# Side-chain swaps in a minibinder against a YlbF family regulator

The target is a YlbF family regulator from Aciduliprofundum.

Target sequence: MTKEDILNKAKELGKALKESDEYKELVEAEKALNEDEETQKLLNDYNAKAQEIQLRQMTGENVNDSMMELQDLEKKIMDSESMKKYSQAEKNFKELIESANQAIVDAMEEEEQKE

Starting binder: LNFAFAAYLIFFAEELRELVEENGVDPEIYEALALISISIAQGISESVQRRIREEGLSPEEARRVVRRGYFELEFQFENILRDFRAYLRARRRQ

Predicted structure:
């Protein structure tokens, strides 16, 4: 079996993953999150605050108040239904990927047993 | 696109906080790891945005660059969690 044959099998796996219910749910959840303008504003505020924290840390400034504000934004974002849906879909797809990984490991550890 | 990076950062922060609270770890360790995670997320996000902006990528090329950035971010966060759990196990032996 050539390297190219192995890579083609990996591409087949990628296509199967894209056809999964988990991937379809993730795509739909991402779309819903992108369309939730209130949550998107909070995510923008979160990103801006995270960038501010990084810059102030690089200059040696205290960031405690900004870290508390970041945590407050996190709580508001996770109250969002679109964010909760996205979080669950992401977790479900990650679990599918891990299961596929485990199946590969299991197949490599199987001994050929012919009787 | 940046919004999914924020989402991953939030998920990581929640898991990290739970581990710290469950194991009675010094809050300064949580703060250090949280700051490191912010730096990693901002660095990957900036690299992705710069590449898309400067290289004139097609929409499909841009999506692939963004997706690779997500994989890199998730990989980095999982490594941090793995190392932190190993630290917690080693600390328990002391």
């Amino acid at each position: 079996m050539t390297k190219e044959d192995i890579l083609n099998k990996a591409k087949e796996l990628g296509k199967a993953l894209k056809e999964s219910d988990e991937y379809k749910e993730l795509v739909e959840a991402e779309k819903a999150l992108n369309e939730d303008e209130e949550t998107q504003k909070l995510l923008n505020d979160y990103n801006a605050k995270a960038q501010e924290i990084q810059l102030r840390q690089m200059t040696g400034e205290n960031v405690n108040d900004s870290m508390m504000e970041l945590q407050d934004l996190e709580k508001k974002i996770m109250d969002s239904e679109s964010m909760k849906k996205y979080s669950q879909a992401e977790k479900n797809f990650k679990e599918l990927i891990e299961s596929a990984n485990q199946a590969i490991v299991d197949a490599m550890e199987e001994e050929e047993q012919k009787e | 696109l940046n919004f999914a990076f924020a989402a991953y950062l939030i998920f990581f922060a929640e898991e990290l906080r739970e581990l710290v609270e469950e194991n009675g770890v010094d809050p300064e360790i949580y703060e250090a790891l949280a700051l490191i995670s912010i730096s990693i997320a901002q660095g990957i996000s900036e690299s992705v945005q710069r590449r898309i902006r400067e290289e004139g990528l097609s929409p499909e090329e841009a999506r692939r660059v963004v997706r690779r950035g997500y994989f890199e971010l998730e990989f980095q966060f999982e490594n941090i969690l793995r190392d932190f759990r190993a630290y917690l196990r080693a600390r328990r032996r002391q």

Every structure and outcome here is a computed prediction rather than a laboratory measurement.

## N2H+F11G

Once N2H+F11G is made, the predicted interaction is undermined relative to the template, meaning the best design so far (here, the starting binder). On the binder's first helix, F11 lies against target M78, M83, Y86 and S87, a patch that glycine leaves bare. The backbone hydrogen bond from binder N2 to target N47 also disappears, but neighboring L1 takes it over, so the missing ring is the likelier cause.

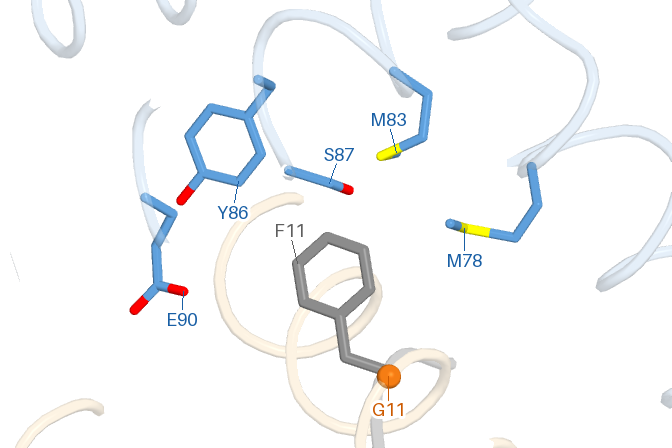
F11G beside target M78, M83, Y86 and S87, with the old side chain gray, the new one orange and target residues blue. The close-ups each come from a single predicted structure, whose polar contacts are dashed; some don't hold up in repeat predictions, and the text doesn't count them.

## F3K+E74S

The predicted binding outcome for F3K+E74S, compared with the template, is a loss. Early in the binder's first helix, K3 hydrogen-bonds to target Q40 but gives up phenylalanine's nonpolar contact with L43. On the third helix, replacing binder E74 removes a salt bridge to target K94. Either swap could be responsible.

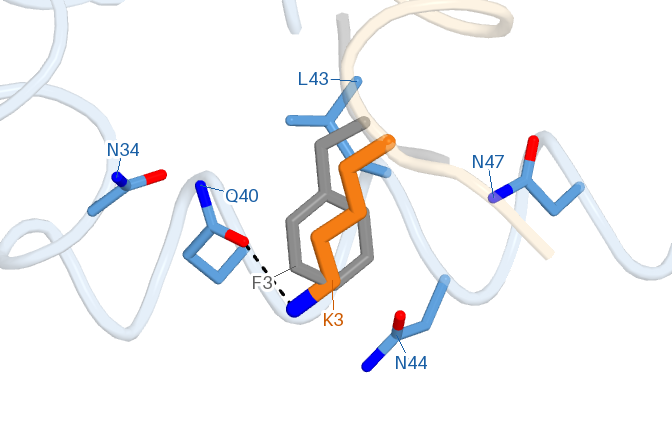
F3K near target Q40, L43 and N47.

## L35M+Q42E

If L35M+Q42E is engineered into the template, the target is expected to find it a looser partner. Both swaps sit on the binder's second helix. M35 keeps leucine's contacts with target Q57 and M67 and adds I53 and V63, while binder E42 loses target A50. A charge beside that small nonpolar residue may cost more than methionine's reach repays.

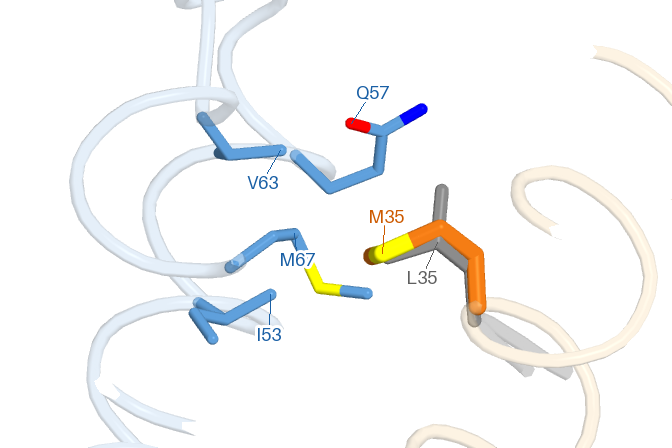
L35M among target I53, Q57, V63 and M67.

## F3V+I10Y

Relative to the template, F3V+I10Y seems to leave modelled complex formation about the same. Binder V3 still meets target Q40 and L43. On the first helix, Y10 retains isoleucine's contacts with target Y46, E74, I77 and M78 and extends to M83. Both patches stay covered, which may explain the tie. The template stands.

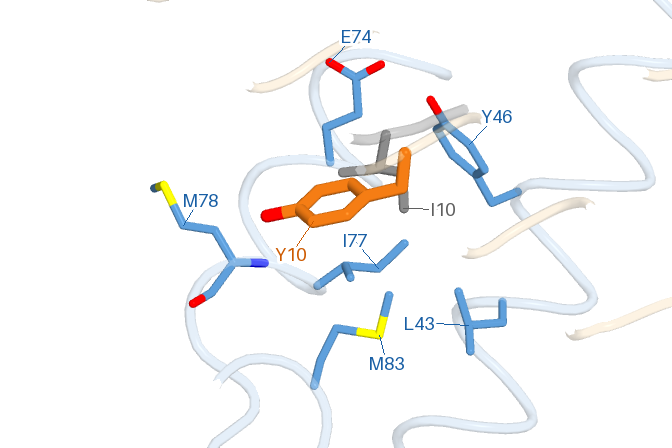
I10Y among target Y46, E74, I77, M78 and M83.

## A13H+Q42V

Once A13H+Q42V is made, the predicted interaction is strengthened. Where alanine hardly reaches from the first helix, H13 rests against target E74 and hydrogen-bonds to it. Binder V42 meets target A50, Q51 and Q54 as glutamine does, but with a compact nonpolar side chain. An unfavorable approach of binder E14 to target E74 also disappears. Either swap may supply the gain, and both enter the template.

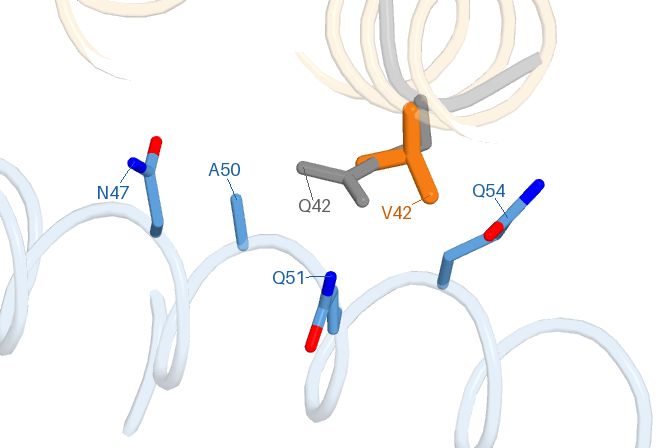
Q42V beside target A50, Q51 and Q54.

## A6I+Y30S+V42H

Against the new template, the computed binding outcome for A6I+Y30S+V42H is a loss. Binder I6 adds target L43, but nearby L9 loses target Y46. Binder S30 gives up tyrosine's faint contact with target Q71, and H42 trades contact with target Q51 for a hydrogen bond to Q54. These mixed changes single out no cause.

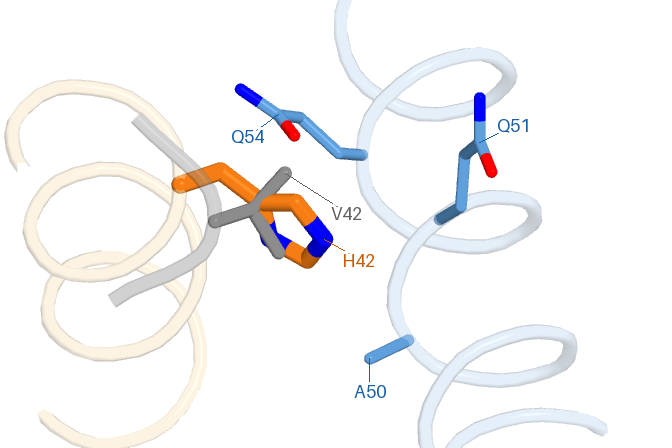
V42H beside target A50, Q51 and Q54.

## H13F+I38K+Y70W

With H13F+I38K+Y70W built in, the binder is predicted to be a far looser partner than the template. The mutant cannot be placed reliably, so only the old contacts offer clues. Binder I38, on the second helix, nestles among target A50, I53, M67 and L70, nonpolar surroundings that probably resist lysine's charge. Binder F13 also cannot reproduce histidine's hydrogen bond, while binder Y70 only grazes target Y86 to begin with.

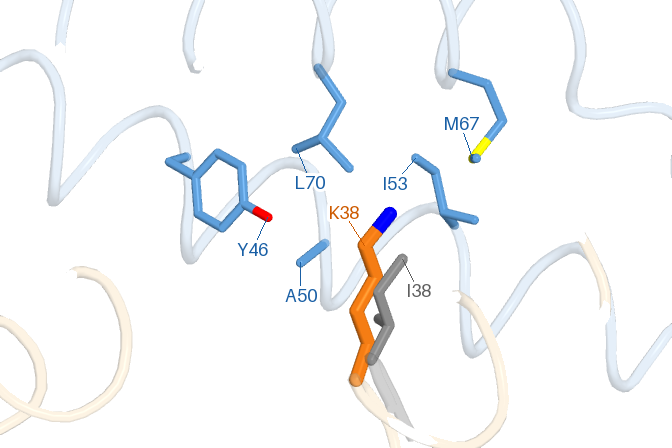
I38K with target A50, I53, M67 and L70.

## F3V+R17H+L35H

Relative to the template, F3V+R17H+L35H is predicted to disfavor complex formation. Binder V3 keeps target L33 but loses Q40 and L43. On the first helix, H17 forfeits arginine's salt bridge to target E74. Binder H35 gains a backbone hydrogen bond with target Q57 but loses V63. Lost charge pairing and thinner nonpolar contact are both plausible costs.

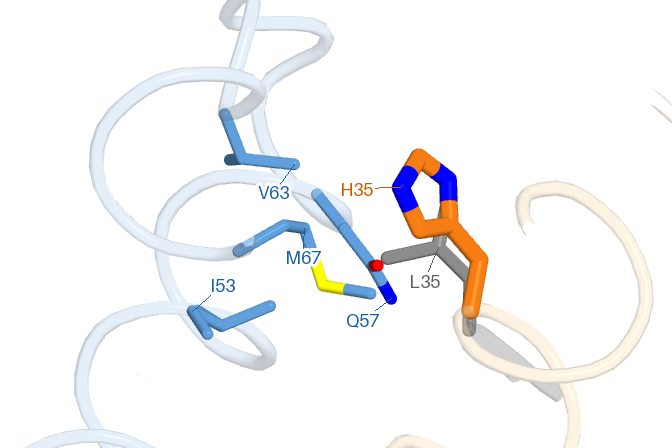
L35H among target I53, Q57, V63 and M67.

## F11M+E14R

Once F11M+E14R is made, the modelled interaction is preserved at about the template's level. Binder M11 leaves target M78, M83 and Y86, touching only S87 and E90. Binder R14 lies along target M78 and forms a salt bridge with target E74, which binder H13 no longer contacts. Gains and losses may cancel, and the template is unchanged.

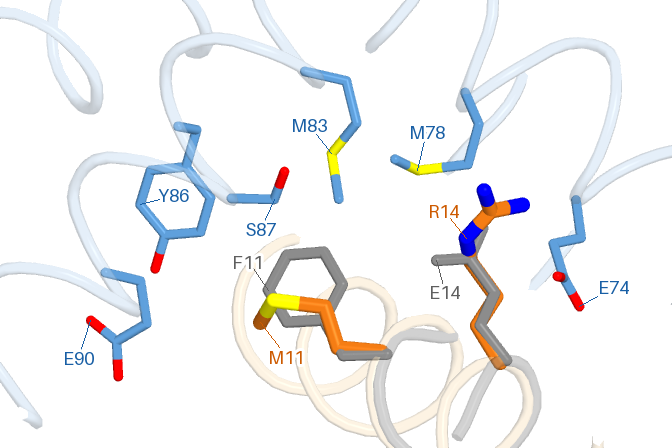
F11M+E14R near target E74, M78, M83, Y86, S87 and E90.

## F3Q+H13L

The predicted binding outcome for F3Q+H13L, set against the template, is a loss. Binder Q3 hydrogen-bonds to target N34 and Q40 but leaves L43. Binder L13 loses histidine's bond to target E74, and binder E14 again sits close to that acid. Repulsion there, or the missing ring, could explain the decline.

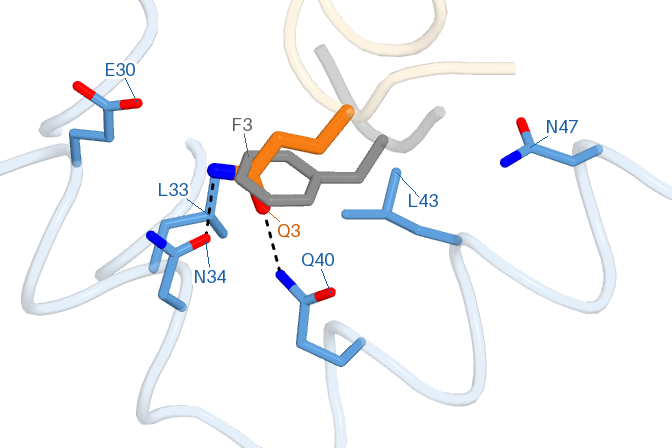
F3Q near target L33, N34, Q40 and L43.

## I10V+G43D

If I10V+G43D is engineered in, the target is expected to find the binder an essentially unchanged partner. The smaller V10 retains isoleucine's target neighbors. On the second helix, D43 hydrogen-bonds to target Q54, as does binder S39. Such bonds may merely replace bonds to water. Neither swap is kept.

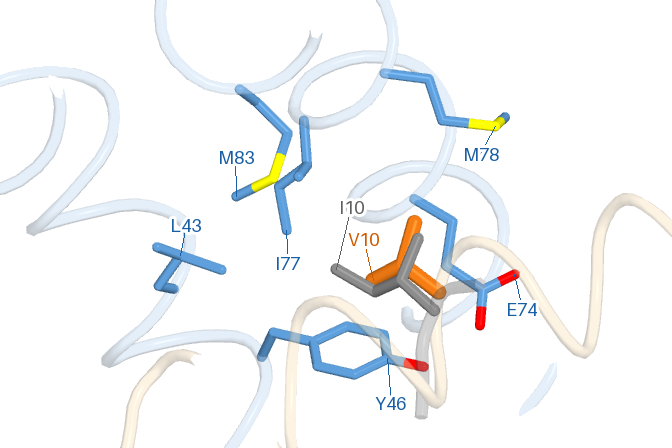
I10V among target Y46, E74, I77 and M78.

## H13L+E14R+A32E

Relative to the template, H13L+E14R+A32E is predicted to favor complex formation. Binder L13 gives up the hydrogen bond to target E74, but R14 supplies a salt bridge to that acid and lies against target M78. Binder E32, like the alanine it replaces, makes no lasting contact. The charge reversal is the most plausible contributor, though it is not isolated. All three swaps join the template.

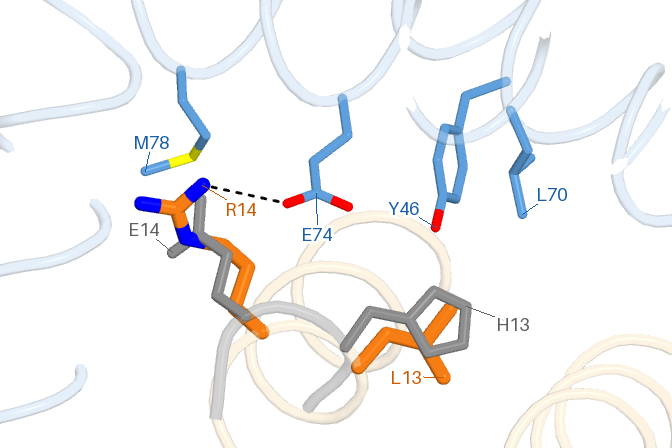
H13L+E14R near target Y46, L70, E74 and M78.

## I10R+R17M

Once I10R+R17M is made in this template, the predicted interaction is severely undermined. Binder R10 gains a salt bridge to target E74, while M17 loses one. R10 also leaves target M78, and binder F11 loses target M78 and M83. A charge here probably disrupts the surrounding nonpolar cluster despite finding a partner.

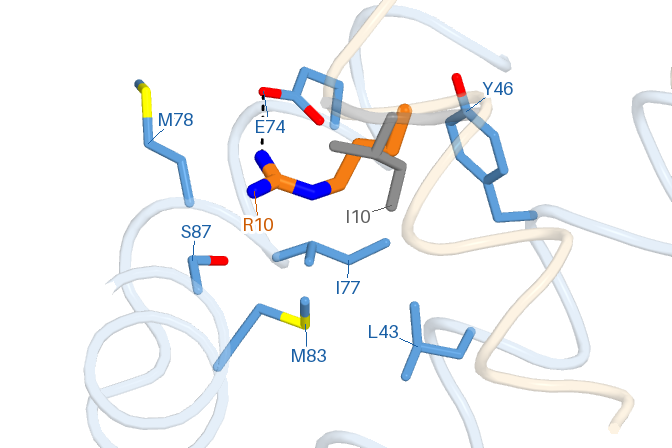
I10R among target Y46, E74, I77, M78 and M83.

## I10Y+A34F

The computed binding outcome for I10Y+A34F, compared with the template, is a large loss. Binder F34 reaches from the second helix to target M67 and L70, which binder I38 loses. Binder Y10 adds target M83, while F11 loses target M78. Since tyrosine is tolerated alongside F3V on the starting binder, crowding by F34, or by both rings together, is a reasonable inference.

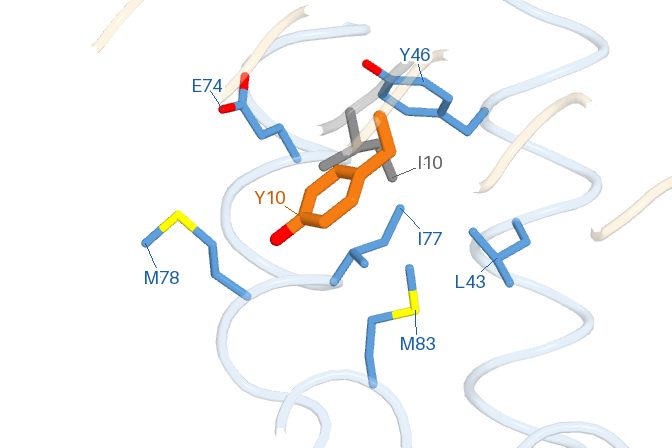
I10Y beside target Y46, I77, M78 and M83.

## L1M+F3R+I10V

If L1M+F3R+I10V is engineered into the template, the target is expected to find it a looser partner. Binder R3 hydrogen-bonds to target Q40 but abandons the ring's contacts with E30, L33, N34, L43 and Y86. Binder V10 trades target E74 for M83, and the terminal M1 makes no stable contact. Given valine's earlier tolerance, F3R is the leading suspect.

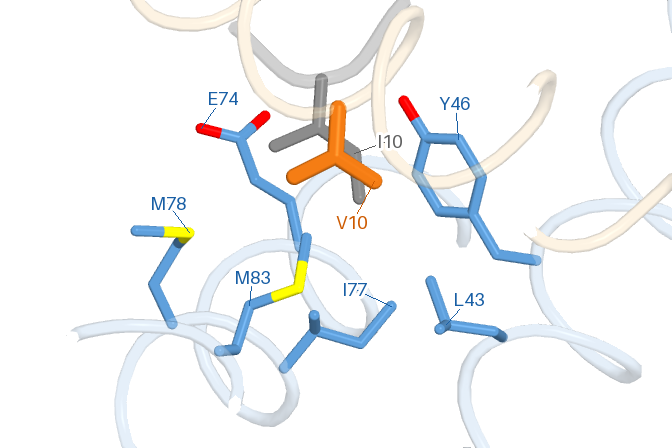
I10V near target Y46, E74, I77, M78 and M83.

## A6F+R14T+L35T

Relative to the template, A6F+R14T+L35T seems to disfavor the modelled complex. Binder F6 settles against target Y46 and N47, but T14 exchanges the salt bridge to target E74 for a hydrogen bond and loses M78. Binder T35 loses target V63 and M67. Threonine may be too short and polar at both sites.

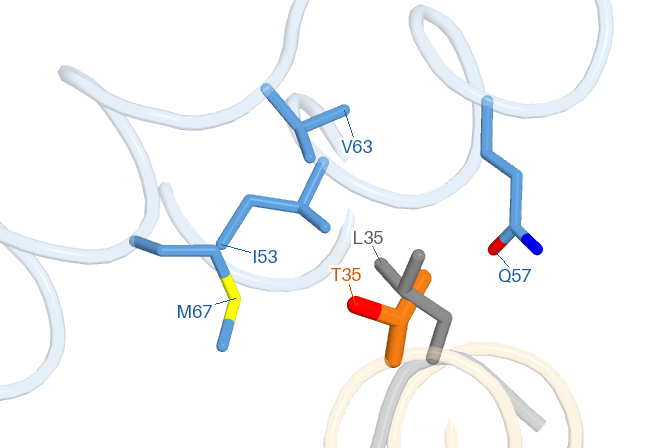
L35T among target I53, Q57, V63 and M67.

## V42F+E46R

Once V42F+E46R is made, the predicted interaction is weaker than the template's. On the second helix, R46 gains a hydrogen bond to target Q54 and F42 retains valine's contacts. However, binder L35 and I38 both lose target M67, and I38 also loses target I53. The bulky ring may lever this helix out of position.

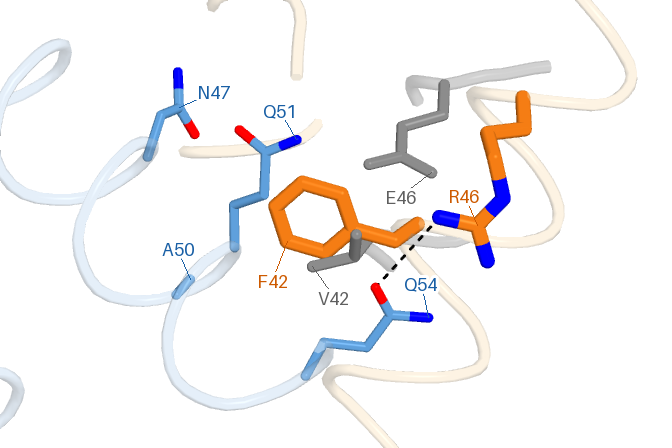
V42F+E46R beside target N47, A50, Q51 and Q54.

## E46R+E74K

The predicted binding outcome for E46R+E74K is a wash, so the template stands. Binder R46 again hydrogen-bonds to target Q54, while binder position 74 has no persistent contact with either charge. This tolerance of E46R points to V42F as the liability in the preceding mutant.

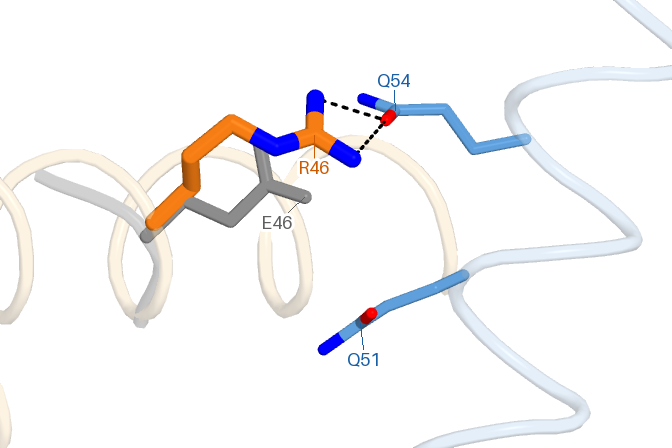
E46R beside target Q51 and Q54.

## A13L+E14R+A32E+Q42V

The best design overall carries A13L+E14R+A32E+Q42V relative to the start. It is predicted to bind far better, with a confidently modelled interface.

Final binder: LNFAFAAYLIFFLRELRELVEENGVDPEIYEELALISISIAVGISESVQRRIREEGLSPEEARRVVRRGYFELEFQFENILRDFRAYLRARRRQ

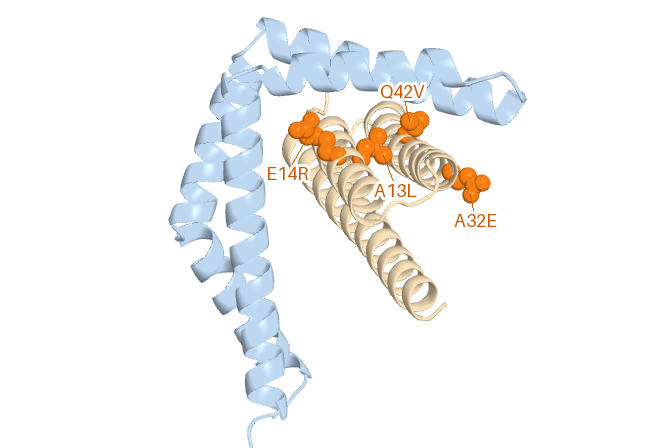
The final complex, with the target pale blue, the binder pale orange and side chains that differ from the start as orange spheres.

Because the swaps come in groups, preferences at single positions remain inferences. On the binder's first helix, the predictions favor a nonpolar face: F3 near target L33 and L43, A7 against target Y86, L9 and I10 against target Y46, and F11 over target M78, M83 and Y86. Beside it, they favor long positive side chains, R14 and R17, paired with target E74.

On the second helix, they favor aliphatic side chains of moderate size: L35 and I38 around target M67, and compact V42 by target A50, Q51 and Q54. They disfavor mutants that put charge at binder positions 3, 10 or 38, strip the side chain from 11, or add rings at 34 or 42. An extra hydrogen bond seldom appears to repay lost nonpolar contact.